The target, a tetratricopeptide repeat protein from Bacillaceae: MDYLPKEEHKKYRFAINNNLGNCFEFQGKYLEAVNYYIEATKYLTYQDPNNAILNLIRCYYTLGDFSNAKKWIQKARSNDSGMIPEKFDIQYKVFETIMADNLTVECMIDIQKLSIDYFLSMNDWMLTAYYSKLFASLYESNNLYKQANSMYKLALQIRNENIQGKNEE

The starting binder, a nanobody (VHH): QVQLQESGGGLVQAGGSLRLSCAGSGRTLSDYLMAWFRQAPGKEREFVSSISELLDSIVYRDSVKGRFTIARDNAANAVYLQMNSLKPEDTAVYYCAATDISRSRQYWGQGTQVTVSS

The predicted pose of the binder on its target:
Amino acid sequence: MDYLPKEEHKKYRFAINNNLGNCFEFQGKYLEAVNYYIEATKYLTYQDPNNAILNLIRCYYTLGDFSNAKKWIQKARSNDSGMIPEKFDIQYKVFETIMADNLTVECMIDIQKLSIDYFLSMNDWMLTAYYSKLFASLYESNNLYKQANSMYKLALQIRNENIQGKNEE
Amino acid sequence: QVQLQESGGGLVQAGGSLRLSCAGSGRTLSDYLMAWFRQAPGKEREFVSSISELLDSIVYRDSVKGRFTIARDNAANAVYLQMNSLKPEDTAVYYCAATDISRSRQYWGQGTQVTVSS
């Protein structure tokens, strides 16, 4: 049995800071969440960093700080992109697309369909709920009300599924 | 409760084509998000393509876009995956899945083997 006190301390410090980030994000305190998420990234080990990076991208996007969101996407992609699991790569693609200076309605719809179908087919109700609300807001801001209503309806259906799924164990 | 049966798998030379079928019984497939997945030995199951009438969507993973085509035949209660320009990397067991969004339920077929030889 190998003794790993440095790795154990890093896992502990990562978990504390990441959990504090989650708590502040849930409260809508995105600046505070970012500070804790950044601190958590200082304690990453040889583990997959993608979830930690996506926490930051999500918060920066919500704050409207696209410069920092793009920097963190670039950091994720500067590693071997063939090593990024599909679940995370699709999420990076969403943010890259919706923050692009040349975003078109066609690109917006295409990335929404790709991401939502993927998360639904993977049975990932949490990611489906998050991205359906994100796309609903994006569509509404661009006067695409038919598409926005479709995404709001999906987000409502997922809430009902969570209630039904709990009862149908 | 829909039941799914895949067919059309087999052995094919690189550059060849196969057409997979997913037949549904018990329920109309148009009520579901229909998807194809594949799993190579020792690897995780991965998404290939999906079609949904409810969401008005057809989606492909990047590595198959332009080579594979998903289609729905409501009269036959079936979904198809036309696979062209096949590569050895496409070798896998292919699964059909139906996702019922309203009930948080997902149904799977038994899979069909596709083997692409070089």

The site is a mostly helical surface that takes in the target's Glu86 and its stretches from Lys113 to Trp125 and Leu154 to Asn162. Residues are numbered sequentially along each chain, without an antibody numbering scheme. Every structure and binding outcome here comes from computation rather than experiment. The starting nanobody, which has no reliably modelled position on the target, serves as the current lead until a mutant outranks it.

## Ser102Arg in CDR3

Is Ser102Arg likely to make the binder stickier toward the target?

No, likely less sticky. A small hydroxyl side chain gives way to a long, positively charged one. Neither version settles convincingly on the target, so no contact accounts for the drop.

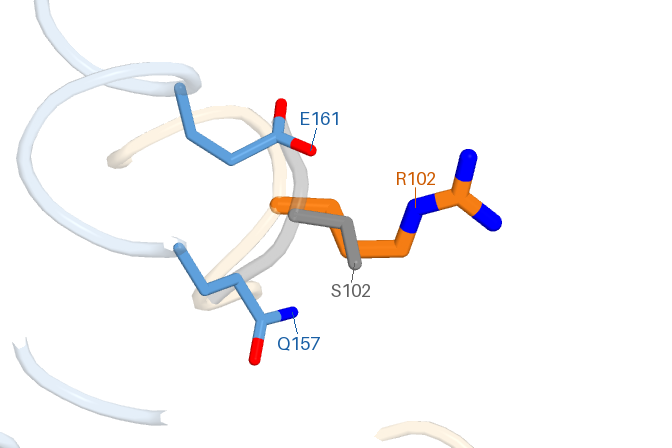
Ser102Arg near the target's Gln157 and Glu161, with the old side chain in gray, the new one in orange and target residues in blue. Only one of the repeated predictions is pictured each time, with dashes for its possible hydrogen bonds; the text counts only contacts that most of the models share.

## Leu33Val in CDR1

How is Leu33Val expected to alter binding?

It erodes predicted binding. Valine keeps the binder's position 33 hydrophobic, but is shorter and branches closer to the backbone. Placement is uncertain before and after, leaving the cause open.

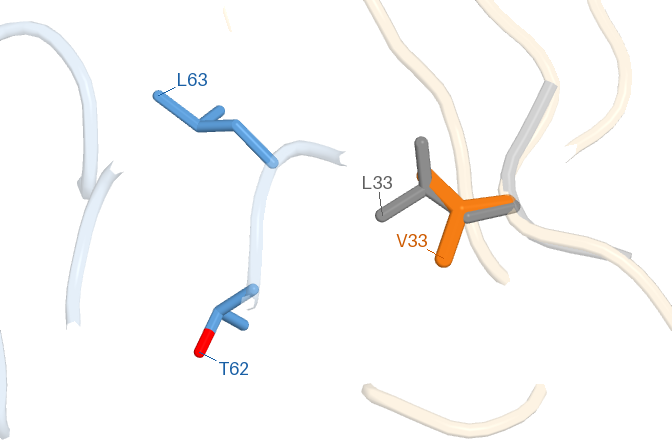
Leu33Val near the target's Thr62 and Leu63, with the old binder laid onto the new pose.

## Leu33Lys in CDR1

Relative to the current lead, is the Leu33Lys mutant predicted to bind more tightly or more loosely?

More loosely. Lysine puts a flexible, charged side chain in place of a hydrophobic one, but there is no trustworthy pose to show what it meets.

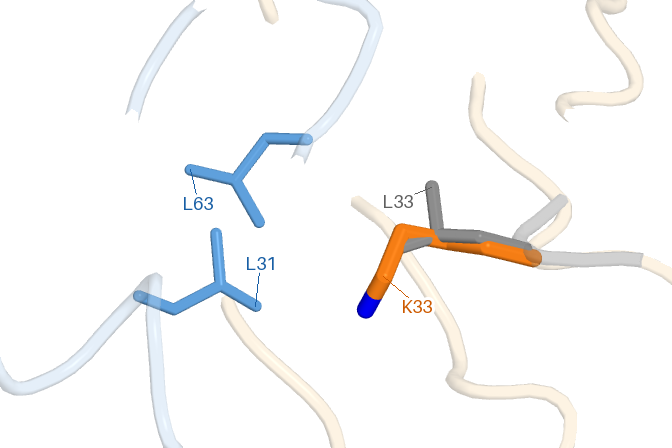
Leu33Lys near the target's Leu31 and Leu63, with the old binder laid onto the new pose.

## Leu55Val in CDR2

What's the predicted binding outcome of Leu55Val?

A reduction. The change trims a hydrophobic side chain, and the nanobody still finds no definite place on the target. The loss cannot be traced to a contact, and the starting design remains the current lead.

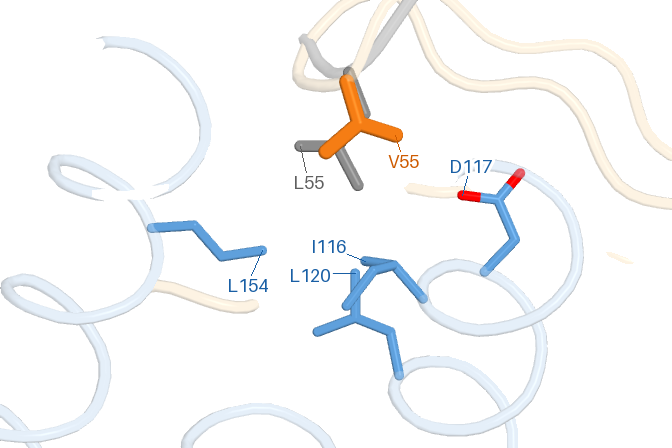
Leu55Val near the target's Ile116, Asp117, Leu120 and Leu154.

## Arg103Gln in CDR3

Is Arg103Gln likely to make the nanobody stickier?

Yes, likely stickier. The binder now adopts a credible pose, in which its Gln103 only grazes the target's Glu161. So light a contact hardly explains the gain; removing arginine's bulk or charge may instead help the loop settle. This mutant becomes the current lead.

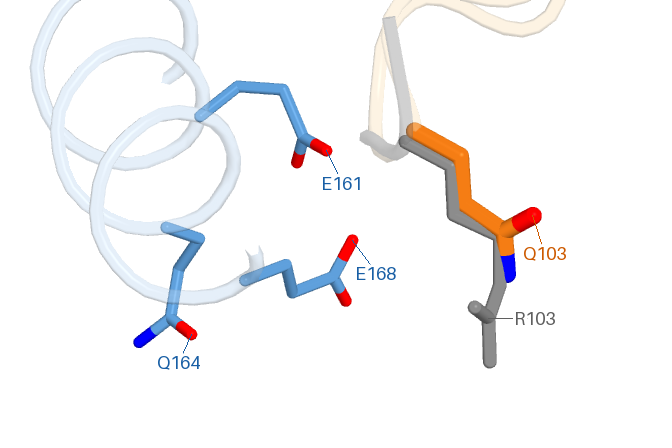
Arg103Gln near the target's Glu161, Gln164 and Glu168.

## Ser57Thr in CDR2

What does Ser57Thr do to predicted binding?

It erodes it severely. The binder's Ser57 rests against the target's Lys113 and hydrogen-bonds to its Asp117, whereas the mutant has no dependable pose. Threonine keeps the hydroxyl, so its extra methyl group may crowd the site or turn that hydroxyl away from the aspartate.

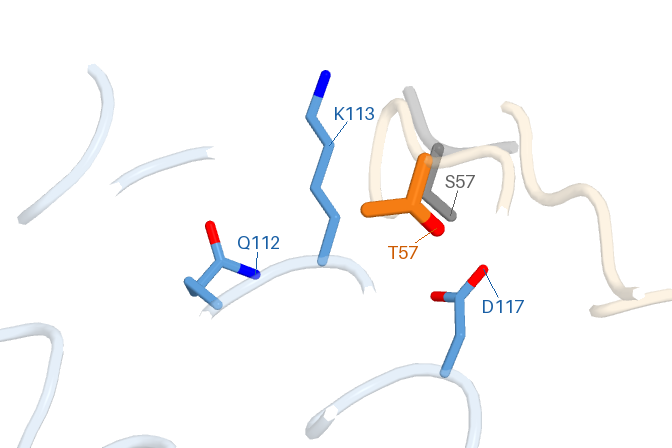
Ser57Thr near the target's Gln112, Lys113 and Asp117, with the mutant laid onto the earlier design's pose.

## Ser104Arg in CDR3

Against the current lead, is Ser104Arg modelled as a tighter or a looser binder?

Much tighter. The binder's Ser104 lies against the target's Trp125. Arginine keeps that contact, extends to the target's Ile158 and hydrogen-bonds to that residue's backbone. Its length probably lets it cover hydrophobic surface while bringing a polar tip to a partner that serine cannot reach. The change joins Arg103Gln in the current lead.

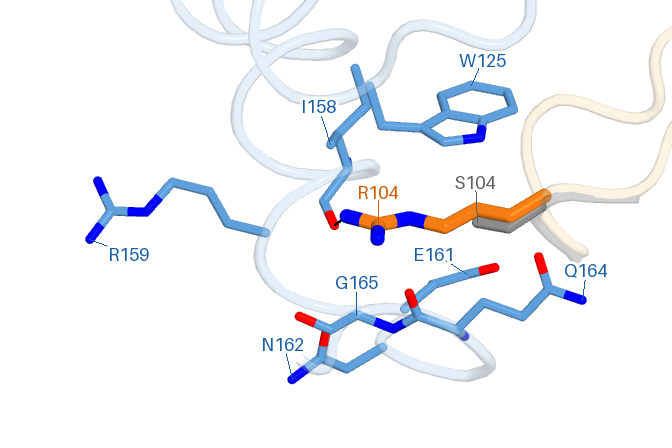
Ser104Arg near the target's Trp125, Ile158, Glu161 and Asn162.

## Asp56Glu in CDR2

What's the computed binding outcome of Asp56Glu?

No meaningful shift. The binder's residue 56 hydrogen-bonds through its backbone to the target's Lys113 in both versions. The longer glutamate adds a salt bridge to the target's Lys146, but competition from water may leave that pairing worth little. Asp56 stays.

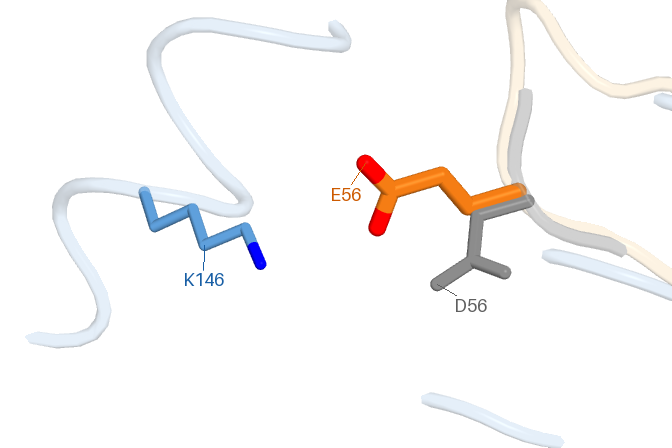
Asp56Glu near the target's Lys146.

## Gln106Thr in CDR3

Is Gln106Thr likely to give a stickier binder?

Yes, likely stickier. Both residues hydrogen-bond to the backbone of the target's Ser121, but where glutamine simply leans on the target's Asn123, threonine forms a hydrogen bond with it.

The framework contacts shift too. The binder's Phe37 meets the target's Tyr118, and the binder's Phe47 gains contact with the target's Leu114 and a backbone hydrogen bond to its Glu86. Meanwhile the binder's Leu33 and Phe47 lose touch with the target's Ser121. The shorter side chain may let the whole nanobody sit more favorably, and this change is carried into the current lead.

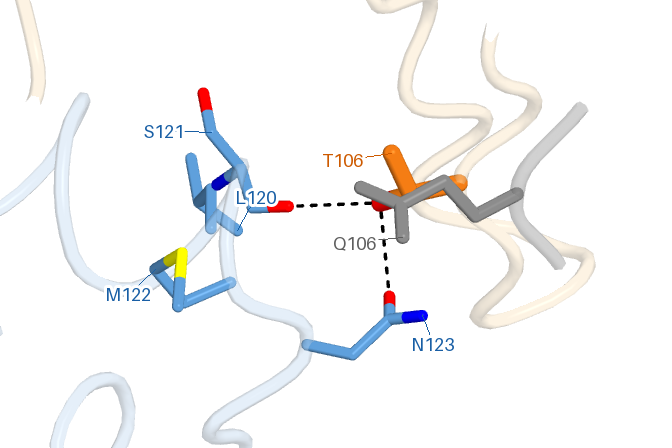
Gln106Thr near the target's Leu120, Ser121, Met122 and Asn123.

## Ala35Gln in CDR1

How does Ala35Gln affect modelled binding?

It erodes it sharply. The binder's Ala35 just brushes the target's Ser121, and with glutamine the nanobody can no longer be placed reliably. That light touch probably marks a space too narrow for a long polar side chain.

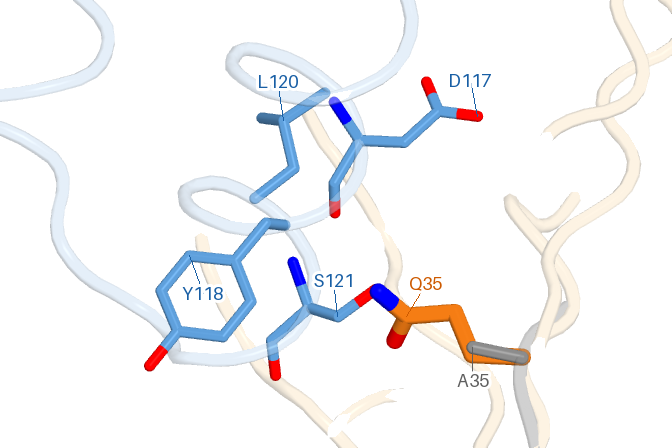
Ala35Gln near the target's Asp117, Tyr118, Leu120 and Ser121, with the mutant laid onto the earlier design's pose.

## Val59Tyr in CDR2

Compared with the current lead, should Val59Tyr be expected to bind more tightly or more loosely?

More loosely. The binder's Val59 nestles against the target's Lys113, Leu114 and Asp117. Tyrosine loses the Asp117 contact, and the backbone hydrogen bond from the binder's Asp56 to the target's Lys113 disappears. New contacts of the binder's Phe47 with the target's Asp117, and the binder's Ile101 with the target's Gln157, do not compensate. The large ring may nudge CDR2 out of position.

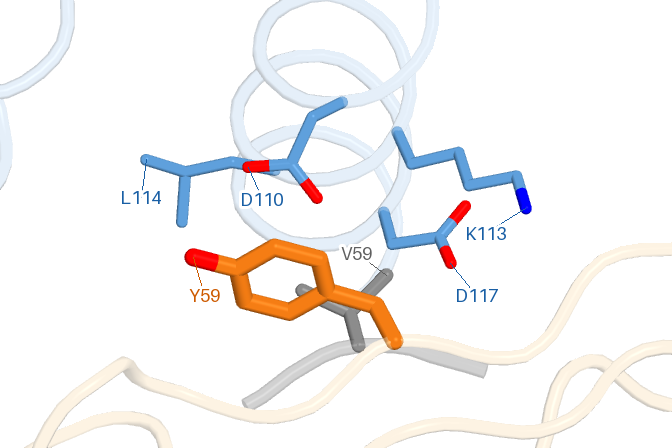
Val59Tyr near the target's Asp110, Lys113, Leu114 and Asp117.

## Leu33Lys with the altered CDR3

What's the predicted binding outcome of Leu33Lys, now made on the current lead?

A large reduction. Here the binder's Leu33 sits against the target's Asp117 and Leu120, and lysine leaves the nanobody without a well-defined pose. A nearby aspartate might seem to invite a positive charge, but the hydrophobic fit against Leu120 probably matters more.

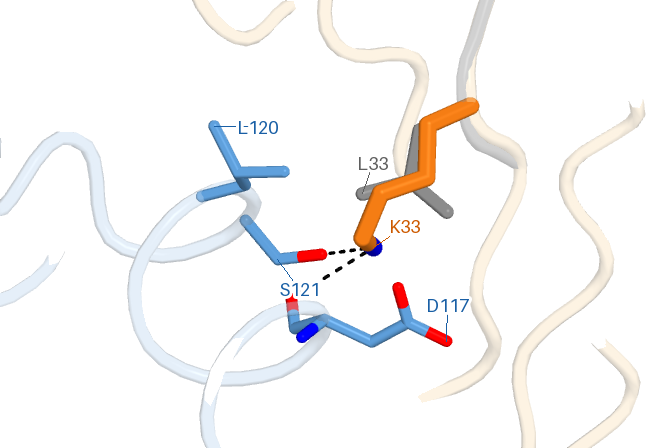
Leu33Lys near the target's Asp117, Leu120 and Ser121.

## Arg105Lys in CDR3

Is Arg105Lys likely to make the binder any stickier?

No, likely unchanged. Both side chains are positively charged, and both only skim the target's Asn123 and Trp125, so little seems to depend on which is present. Arg105 stays.

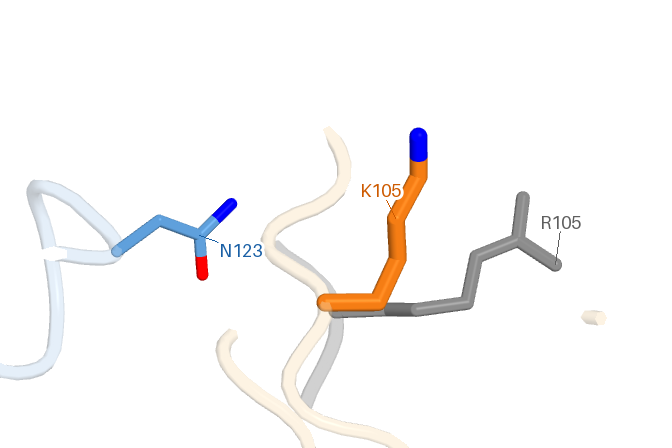
Arg105Lys near the target's Asn123.

## Ser102Leu in CDR3

What is Ser102Leu expected to do to binding?

It leaves predicted binding about as it is. The binder's Ser102 makes glancing contact with the target's Gln157 and Glu161, while leucine lies more fully against Gln157 alone. These polar neighbors probably offer a hydrophobic side chain little reward, and Ser102 stays.

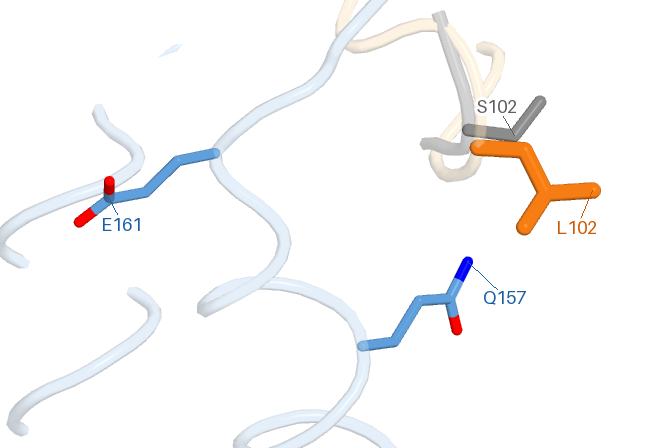
Ser102Leu near the target's Gln157 and Glu161.

## Leu33His in CDR1

Next to the current lead, is the Leu33His mutant predicted to be a tighter or a looser binder?

Far looser. Histidine keeps leucine's contacts with the target's Asp117 and Leu120, and also touches and hydrogen-bonds to its Ser121. The binder's Phe47 moves against Ser121 as well, but gives up the target's Leu114 and Glu86, while the binder's Phe37 leaves the target's Tyr118. These are the framework contacts gained with Gln106Thr, so the polar ring seems to win a local bond at the expense of the wider fit.

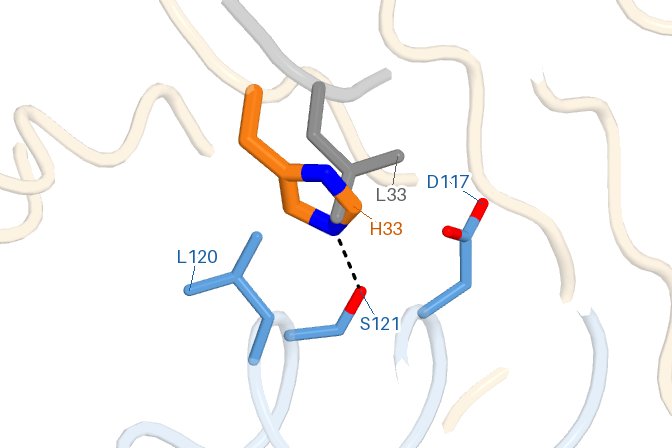
Leu33His near the target's Asp117, Leu120 and Ser121.

## The final design and what the target favors

The best design overall combines Arg103Gln, Ser104Arg and Gln106Thr. It has a confidently modelled interface and is predicted to bind far better than the start.

Its sequence: QVQLQESGGGLVQAGGSLRLSCAGSGRTLSDYLMAWFRQAPGKEREFVSSISELLDSIVYRDSVKGRFTIARDNAANAVYLQMNSLKPEDTAVYYCAATDISQRRTYWGQGTQVTVSS

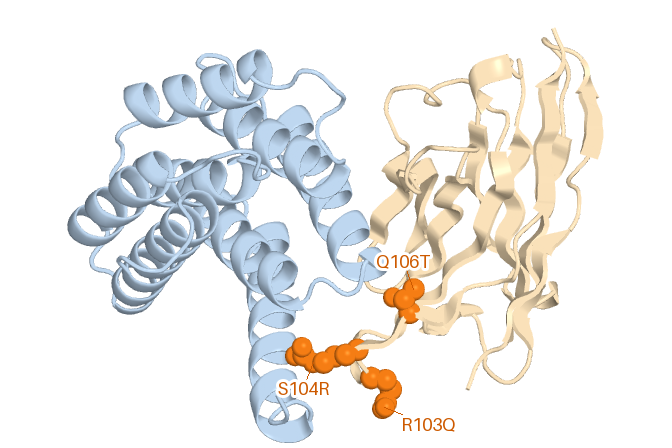
The whole final complex, with the target in pale blue, the binder in pale orange and the side chains that differ from the start as orange spheres.

In CDR3, the predictions favor glutamine over arginine at 103, a long hydrogen-bond donor at 104 and a short hydroxyl side chain at 106. In the final model, the binder's Arg104 spans the target's Trp125, Ile158, Glu161 and Asn162, hydrogen-bonding to Asn162 and the Ile158 backbone. The binder's Thr106 bonds to the target's Ser121 backbone and Asn123.

Around the target's helix from Lys113 to Ser121, they favor a close fit from the binder: hydrophobic leucine at 33, small alanine at 35, unbranched serine at 57 and compact valine at 59.

Other modelled contacts are untested by any change. The binder's Phe37 and Phe47 cover the target's Tyr118, and its Thr99 and Ile101 flank the target's Leu120. The binder's Ser50 hydrogen-bonds to the target's Asp117, and its Arg61 forms a salt bridge with the target's Glu86.

The predictions argue against added bulk at binder positions 35, 57 and 59, and against lysine or histidine at 33. Valine at 33 or 55 and arginine at 102 also fare worse, though on the weaker evidence of uncertain poses. The conservative swaps at 56 and 105 and leucine at 102 make little difference. An extra hydrogen bond or salt bridge is no guarantee of better predicted binding, least of all when it disturbs the fit elsewhere.